An aspartate on one of the target's strands is the most distinctive residue of this site, a negative charge beside a stretch of small, mostly nonpolar side chains. The target is the N-terminal domain of a bacterial IS110-like transposase, and the binder is a nanobody, numbered sequentially rather than by an antibody scheme. The structures are all models, so every effect on binding is a prediction, not a measurement.

Target: MTTRQRSTSSSTDPPVRREVVLGVDTHGEVHVAAVVSLLGKVLGTESFPATAVGYRRLLVWARKLGTVRRAGVEGTGTFGGGLSRYLLAQQIQVFEVNRPL

Starting nanobody: QVQLVESGGGLVQTGDSLRLSCAASGRTSSIFKMGWFRQAPGKERELVAAIGRGGSYIYYADFAKGRFTISRDNAKNMLYLRMSSLKPEDTAVYYCAARGFGSITGDVGTVDYWGQGTQVTVSS

Predicted complex (target, then binder):
């Protein structure tokens, strides 16, 4: 028939979740995170402490909203450095968001 | 949707100070960066200052450094620009602007929301 008949036969695969992008506005004590669809819709926003526990909570929260492959982090060399290193260790691509507007 | 409303403009003398305010309403949790632009008659709109939601990012244009201070109150959804040592060259319509998190995957530098502007006139 057609080459478009590719299907997965695995019934044990997790439910398909949409890919999302994580955006983080950083501060010395608190990071504000948003999960954004590939079409630009903000699916949620939440604040987390700028601590190791906060980084874990942030990523757990983000993954509830979709598959996180990329994250835009403000200030990767300053307030966002700890978060950026954590995300990289979780094999998430980090890009810096530092344009004025 | 987000709405931005500026206030605080007016006529002042050279050397005076003036504080502009911008009230944000609507889906304000989606706002990432906010800032001020200005446009003088016959000139293009230019960025004055910008600030990130968390405060780690602050930008000033060269003409604003040392004279203008941008600040933000997230609890009140307010953006401010304190302008001091005003000069006739600062005469312009000042616009509040915001970029939402939704633009993080799109074109860099796109402003998502604009206010209607507030006139600042600095007489000599």
């Amino acid at each position: 028939m057609t080459t478009r008949q590719r299907s997965t036969s695995s019934s044990t695969d997790p439910p398909v979740r949409r890919e999302v992008v994580l955006g983080v506005d950083t501060h010395g004590e608190v990071h504000v995170a948003a999960v954004v669809s590939l079409l630009g819709k903000v699916l949620g926003t939440e604040s987390f402490p700028a601590t190791a526990v906060g980084y874990r909570r942030l990523l757990v929260w983000a993954r509830k909203l979709g598959t996180v492959r990329r994250a835009g982090v403000e200030g990767t060399g300053t307030f966002g450095g700890g978060l950026s290193r954590y995300l990289l260790a979780q094999q998430i691509q980090v890009f810096e968001v530092n344009r004025p507007l | 949707q987000v709405q931005l409303v500026e206030s605080g403009g007016g006529l002042v003398q050279t050397g005076d100070s003036l504080r502009l305010s911008c009230a944000a309403s609507g889906r304000t949790s989606s706002i990432f960066k906010m800032g001020w632009f200005r446009q003088a008659p016959g000139k293009e709109r230019e960025l004055v200052a910008a600030i990130g939601r968390g405060g780690s990012y602050i930008y000033y244009a060269d003409f604003a450094k040392g004279r203008f201070t941008i600040s933000r109150d997230n609890a009140k959804n307010m953006l401010y620009l304190r302008m001091s040592s005003l000069k006739p060259e600062d005469t312009a319509v000042y616009y509040c602007a915001a970029r939402g998190f939704g633009s993080i995957t799109g074109d860099v530098g796109t402003v998502d929301y604009w206010g209607q502007g507030t006139q600042v006139t600095v007489s000599s």

That aspartate is Asp25, and the nanobody's CDR2 hydrogen-bonds to it through the backbone. CDR3 lies across the target's Val21, Gly23, Ala34 and Val97, while CDR2 and framework side chains cradle the target's Pro100 and Leu101. Each step makes its swaps in the best nanobody design so far and is compared with it.

We begin with Arg27Gly + Ser56Ala, which ranks about level with the start and is not kept. Arg27, in CDR1, only grazes the target's Val42, so glycine gives up little. In CDR2, Ala56 loses the serine's hydrogen bonds to the target's Thr26 but rests against its His27 and Phe79. Those bonds appear dispensable here.

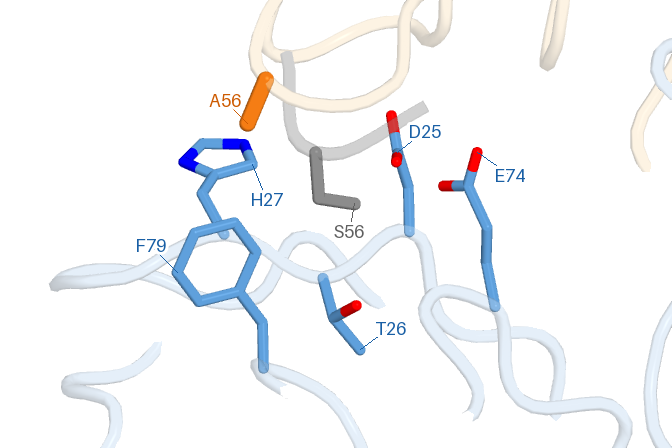
Ser56Ala near target Thr26, His27 and Phe79, with the old side chain gray, the new one orange and target residues blue. In every panel, a dashed line is a polar contact in that particular model; the discussion ignores those that don't recur across predictions.

Arg27Tyr + Gly54Leu is predicted to bind far more tightly and becomes the best design so far. Tyr27 settles against the target's Val42. In CDR2, Gly54 offered only backbone hydrogen bonds, to the target's Asp25 and His27. Leu54 keeps the bond to Asp25 and adds a branched side chain that lies against target residues 25 to 27 and 30 to 32. Filling that space plausibly buries nonpolar surface, though this step cannot separate the two swaps.

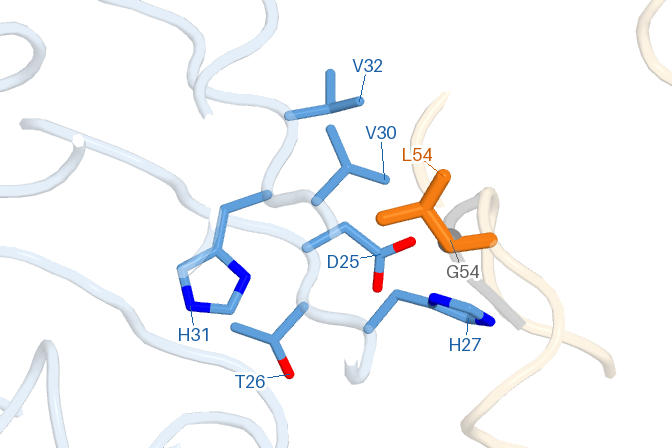
Gly54Leu among target Asp25, Thr26, His27, Val30, His31 and Val32.

With Leu54Arg + Phe101Ala, the nanobody is much less likely to bind, by the model, and no reliable complex emerges. Arginine puts a long, charged side chain where leucine fitted, while alanine removes the CDR3 ring that covered the target's Gly23 and Ala34. Either could be responsible.

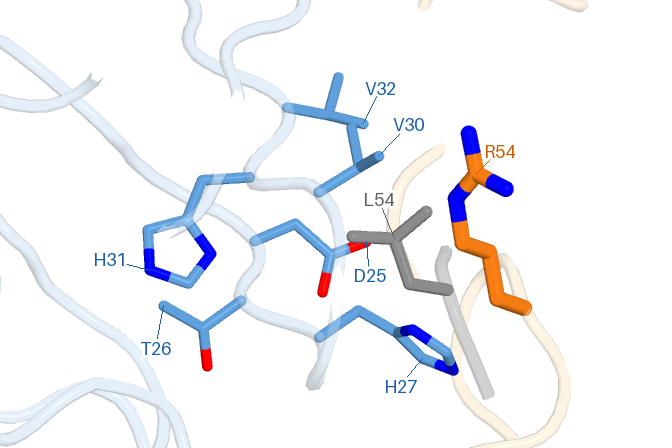
Leu54Arg with target Asp25, His27, Val30 and Val32.

Leu54Lys + Tyr59Asn also ranks far lower, again without a trustworthy pose. A positive charge near the target's Asp25 might look attractive, but leucine's role there seems to be close packing. Asparagine also removes the CDR2 ring that rests on the target's Pro100, so the cause is uncertain.

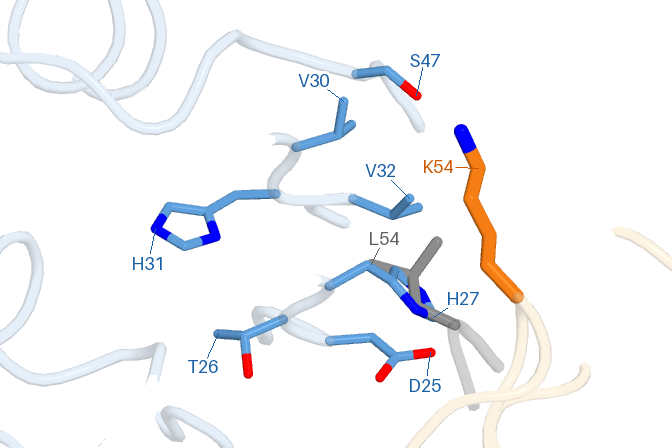
Leu54Lys with target Asp25, Thr26, His27 and Val32.

Tyr57Lys + Gly109Trp is predicted to impair binding. In CDR2, Lys57 trades the tyrosine's contact with the target's Pro100 for salt bridges to Asp25 and Glu74 and hydrogen bonds to Thr26. In CDR3, Trp109 reaches the target's Val97 and Arg99, where glycine made little contact. However, Leu54 loses its backbone bond to Asp25, so the new contacts may come at the cost of how CDR2 sits.

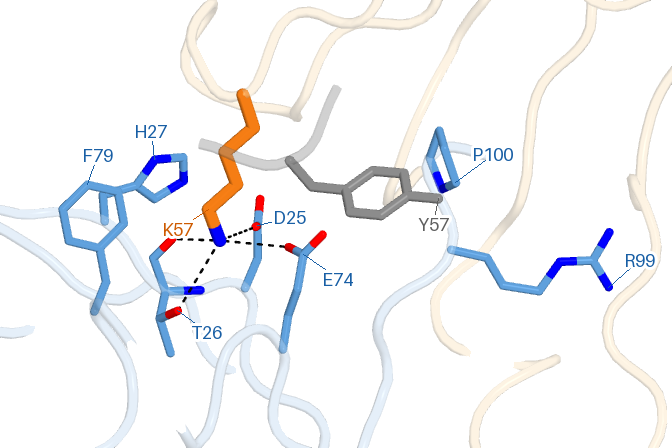
Tyr57Lys near target Asp25, Thr26, Glu74 and Pro100.

Phe101Trp + Gly109Glu ranks higher, and both swaps are carried forward. Trp101 still covers the target's Gly23 and Ala34 and now extends to Val24 and Asp25. Because glycine has no side chain, the strand there can accept a broad, flat ring. Glu109 meanwhile lies against the target's Leu101, and the credit could belong to either swap.

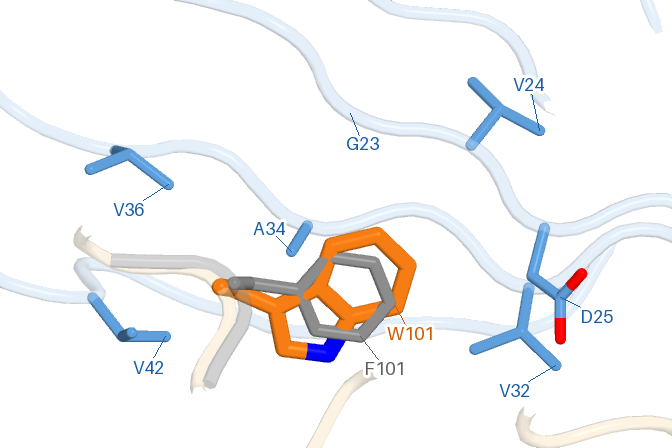
Phe101Trp beside target Gly23, Val24, Asp25 and Ala34.

Next, Ile104Leu + Val108His is predicted to improve binding, making it the best design so far. Both swaps are in CDR3, and both shed contacts. Leu104 keeps the target's Val97 but leaves Gly23, and His108 has no lasting contact where valine made a backbone bond to the target's Arg99. The nanobody's Thr105, however, gains the target's Val36 and Leu38. The loop may sit better, but the contacts at the swapped positions do not explain the gain.

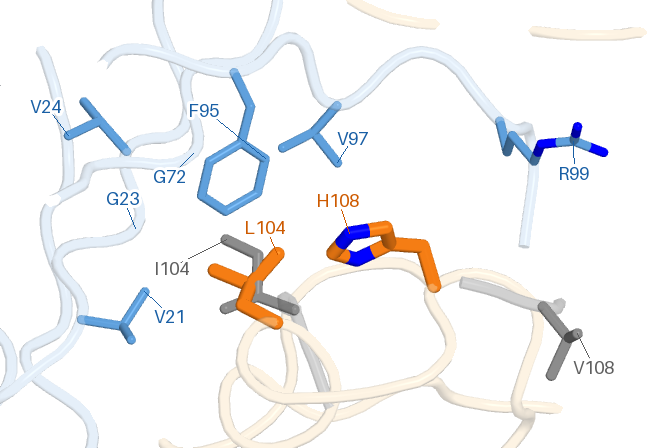
Ile104Leu + Val108His near target Gly23, Val97 and Arg99.

Tyr27His + Leu54Gly is predicted to bind far more weakly. The new histidine lets go of the target's Val42. Gly54 retains the backbone bond to Asp25 but gives up all of leucine's packing, which suggests that the bond alone is a poor substitute for filling the space.

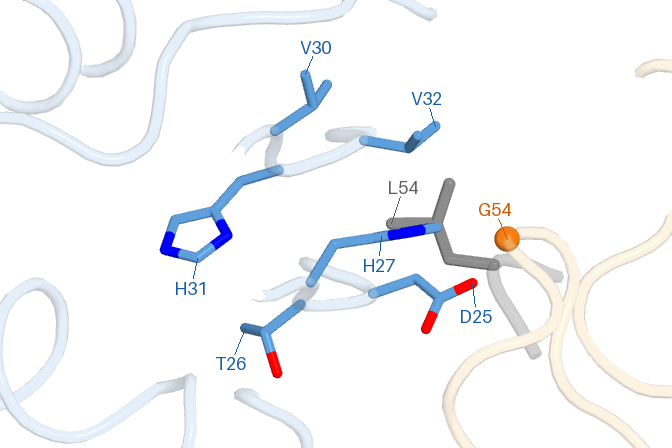
Leu54Gly with target Asp25, Thr26, His27, His31 and Val32.

Ser29Tyr + Trp101Phe leaves the nanobody much less likely to bind, by the model, with no dependable pose. Ser29, in CDR1, only brushes the target's Thr45, and tyrosine may be too bulky there. Phenylalanine covers less of the strand around Gly23 than tryptophan, but earlier designs docked with it, so the smaller ring is an incomplete explanation.

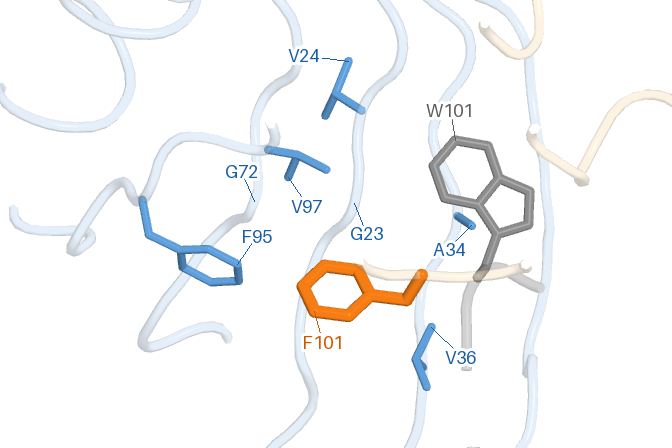
Trp101Phe laid onto the earlier design's pose, near target Gly23, Val24 and Ala34.

Leu54Phe + Tyr59Trp ranks far lower. Trp59 still rests on the target's Pro100. Phe54 touches the target's His27, Val30 and Val32, but loses Asp25, Thr26 and His31, along with the backbone bond. The rigid ring probably cannot sit as leucine does, so being hydrophobic may not be enough.

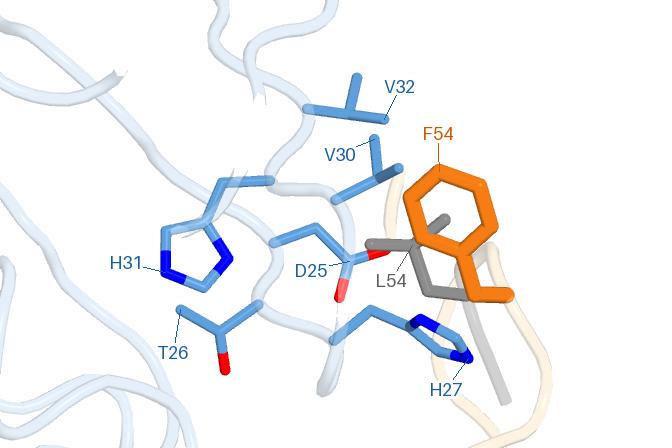
Leu54Phe with target Asp25, His27, Val30 and Val32.

Tyr27Gln + Tyr59Phe leaves predicted binding essentially unchanged and is not adopted. Phe59 covers the target's Pro100 as tyrosine did, so the hydroxyl seems unnecessary. Gln27 gives up the target's Val42 at no evident cost, which points to position 54 as the main cause of the large shifts when 27 and 54 changed together.

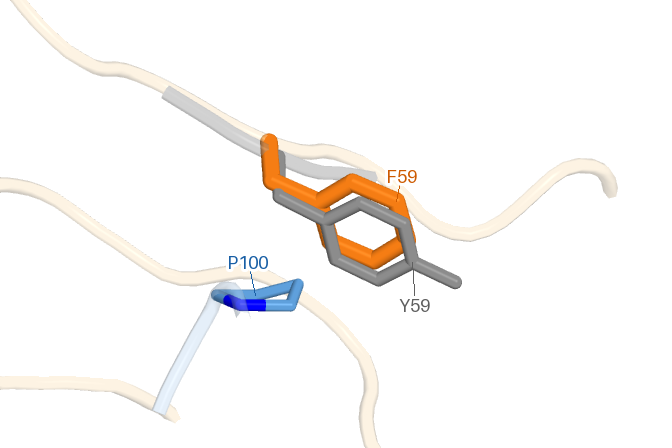
Tyr59Phe beside target Pro100.

Tyr57Ser + Arg99Asn is predicted to weaken binding. Ser57 hydrogen-bonds to the target's Glu74 but no longer reaches Pro100. In CDR3, Asn99 replaces arginine's packing against the target's Leu101 with a hydrogen bond to its backbone. Both swaps trade surface coverage for a polar contact, apparently a poor exchange here.

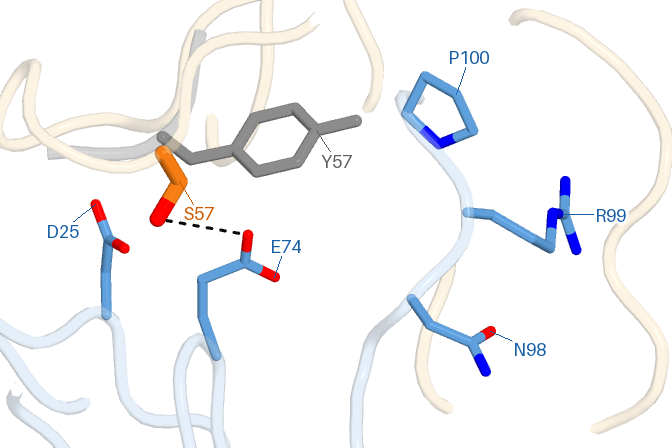
Tyr57Ser near target Glu74 and Pro100.

For Ser30Phe + Trp101Gln, predicted binding is much weaker and no convincing complex forms. Phenylalanine adds bulk in CDR1, where serine only skims the target's Val42. Glutamine puts a flexible polar chain in place of the ring over Gly23 and Ala34. I suspect the lost ring, but the two effects cannot be separated.

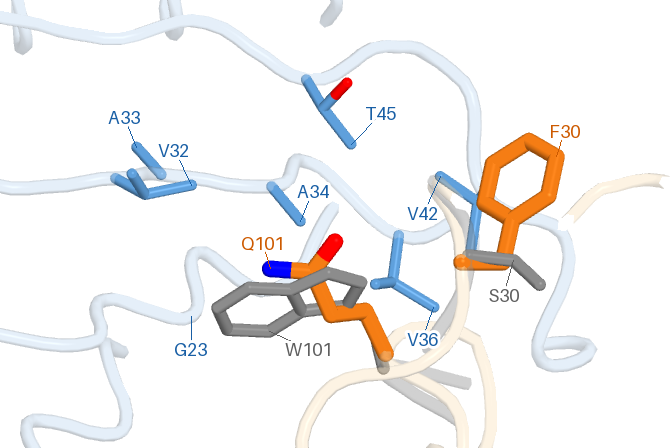
Ser30Phe + Trp101Gln laid onto the earlier design's pose, near target Gly23, Ala34 and Val42.

Leu54Gly + Tyr57Trp ranks far below the best design so far. Trp57 keeps the target's Glu74 and Pro100 and adds its Asn98 and Arg99, but the nanobody's Lys33 loses a salt bridge to Glu74. Gly54 is left with only backbone bonds, to the target's Asp25 and His27. Whatever the larger ring offers, it does not appear to make up for leucine.

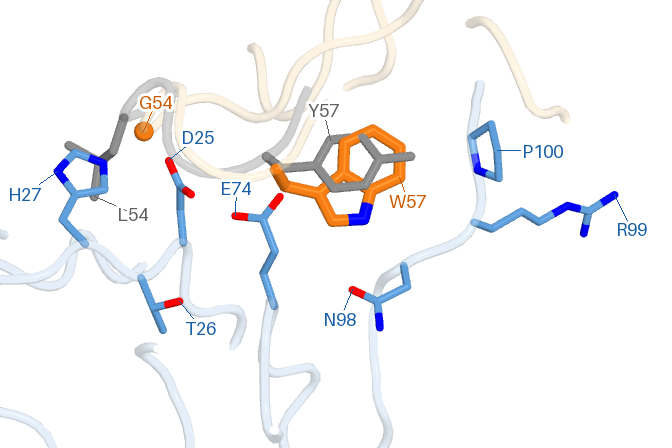
Leu54Gly + Tyr57Trp with target Asp25, His27, Glu74, Arg99 and Pro100.

Leu54Gly + Leu104Ile, which restores two starting residues, is predicted to impair binding severely. Ile104 regains the target's Gly23 and keeps Val97, while Gly54 again holds Asp25 by the backbone alone. Since the swap at 104 is conservative, the emptied space at 54 is the likelier main cause.

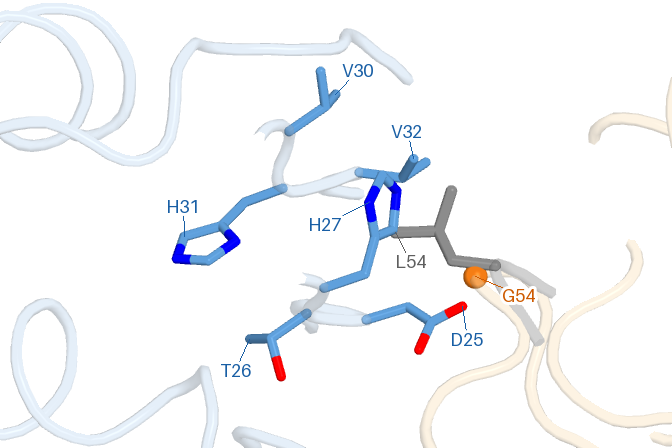
Leu54Gly beside target Asp25, Thr26, His27 and Val32.

Ser29Asn + Leu104Gly is much less likely to bind, by the model. Asn29 brushes the target's Thr45 just as serine did. Gly104 scarcely reaches the target's Val97, and the neighboring Thr105 loses the target's Val21 and Val36. An aliphatic side chain at 104 therefore seems both to cover Val97 and to steady the loop.

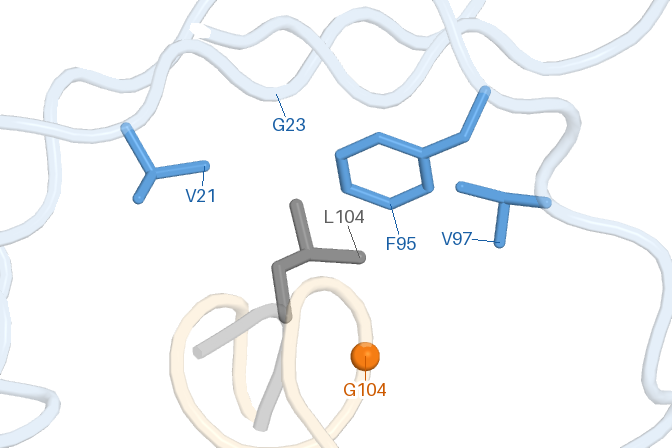
Leu104Gly near target Val21, Gly23, Phe95 and Val97.

With Phe32Leu + Tyr57Lys, the design ranks far lower. In CDR1, Leu32 still touches the target's Asp25 but falls short of Val97, which phenylalanine also reached. Lys57 again leaves Pro100 and pairs with Asp25, and now both Arg53 and Leu54 of the nanobody lose their backbone bonds to that aspartate. Seen a second time, this pattern suggests that lysine competes with the CDR2 backbone.

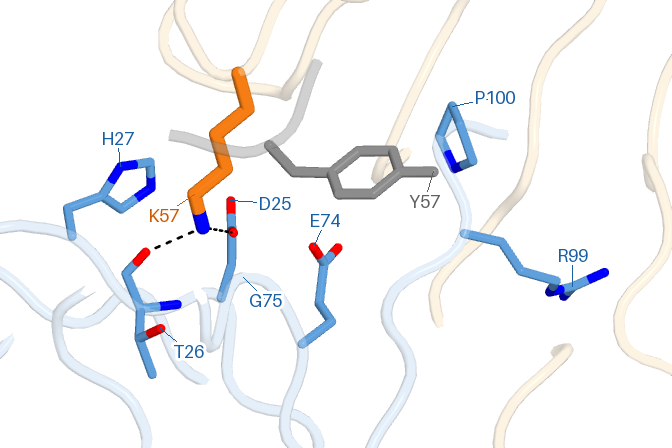
Tyr57Lys with target Asp25, Thr26, His27 and Pro100.

Arg99His + Glu109Leu is predicted to bind much more weakly. His99 still lies against the target's Leu101. Glu109, which in the best design so far forms a salt bridge with the target's Arg99, becomes a leucine that can only pack against it. The lost charge pair is a plausible cause, though histidine may also be a poor stand-in for the nanobody's arginine.

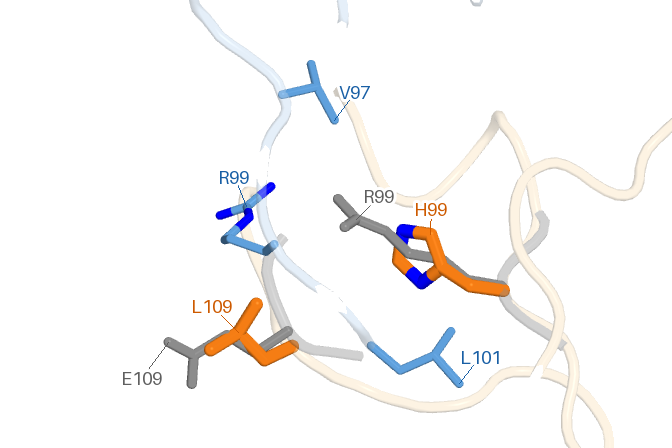
Arg99His + Glu109Leu near target Val97, Arg99 and Leu101.

The overall best design carries Arg27Tyr + Gly54Leu + Phe101Trp + Ile104Leu + Val108His + Gly109Glu. It ranks far above the start, and its interface is modeled with confidence.

Final nanobody: QVQLVESGGGLVQTGDSLRLSCAASGYTSSIFKMGWFRQAPGKERELVAAIGRLGSYIYYADFAKGRFTISRDNAKNMLYLRMSSLKPEDTAVYYCAARGWGSLTGDHETVDYWGQGTQVTVSS

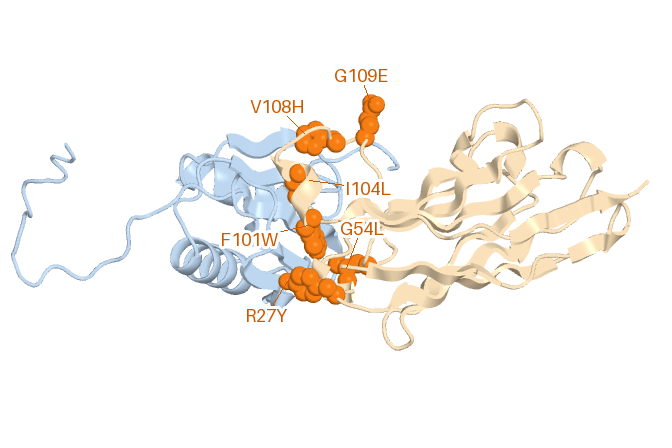
The final complex, with the target pale blue, the nanobody pale orange and the side chains that differ from the start as orange spheres.

For this target, the predictions favor close packing around a backbone grip on Asp25. The clearest preferences in the nanobody are leucine at 54, against target residues 25 to 32, and a large aromatic at 101, preferably tryptophan, over Gly23 and Ala34. Position 104 favors an aliphatic side chain on the target's Val97, supported by phenylalanine at 32. Tyrosine at 57 and tyrosine or phenylalanine at 59 suit the target's Pro100. Charge appears useful where the nanobody's Lys33 meets Glu74 and its Glu109 meets the target's Arg99, and the nanobody's own Arg99 is best kept against the target's Leu101. Positions 27 and 56 look tolerant.

Bearing in mind that every swap came paired with another, the predictions argue against glycine, phenylalanine or a positive charge at 54, small or polar residues at 101, glycine at 104, and perhaps bulky rings at 29 and 30. They also disfavor lysine at 57, whose salt bridge to Asp25 comes with the loss of backbone bonds to that same residue.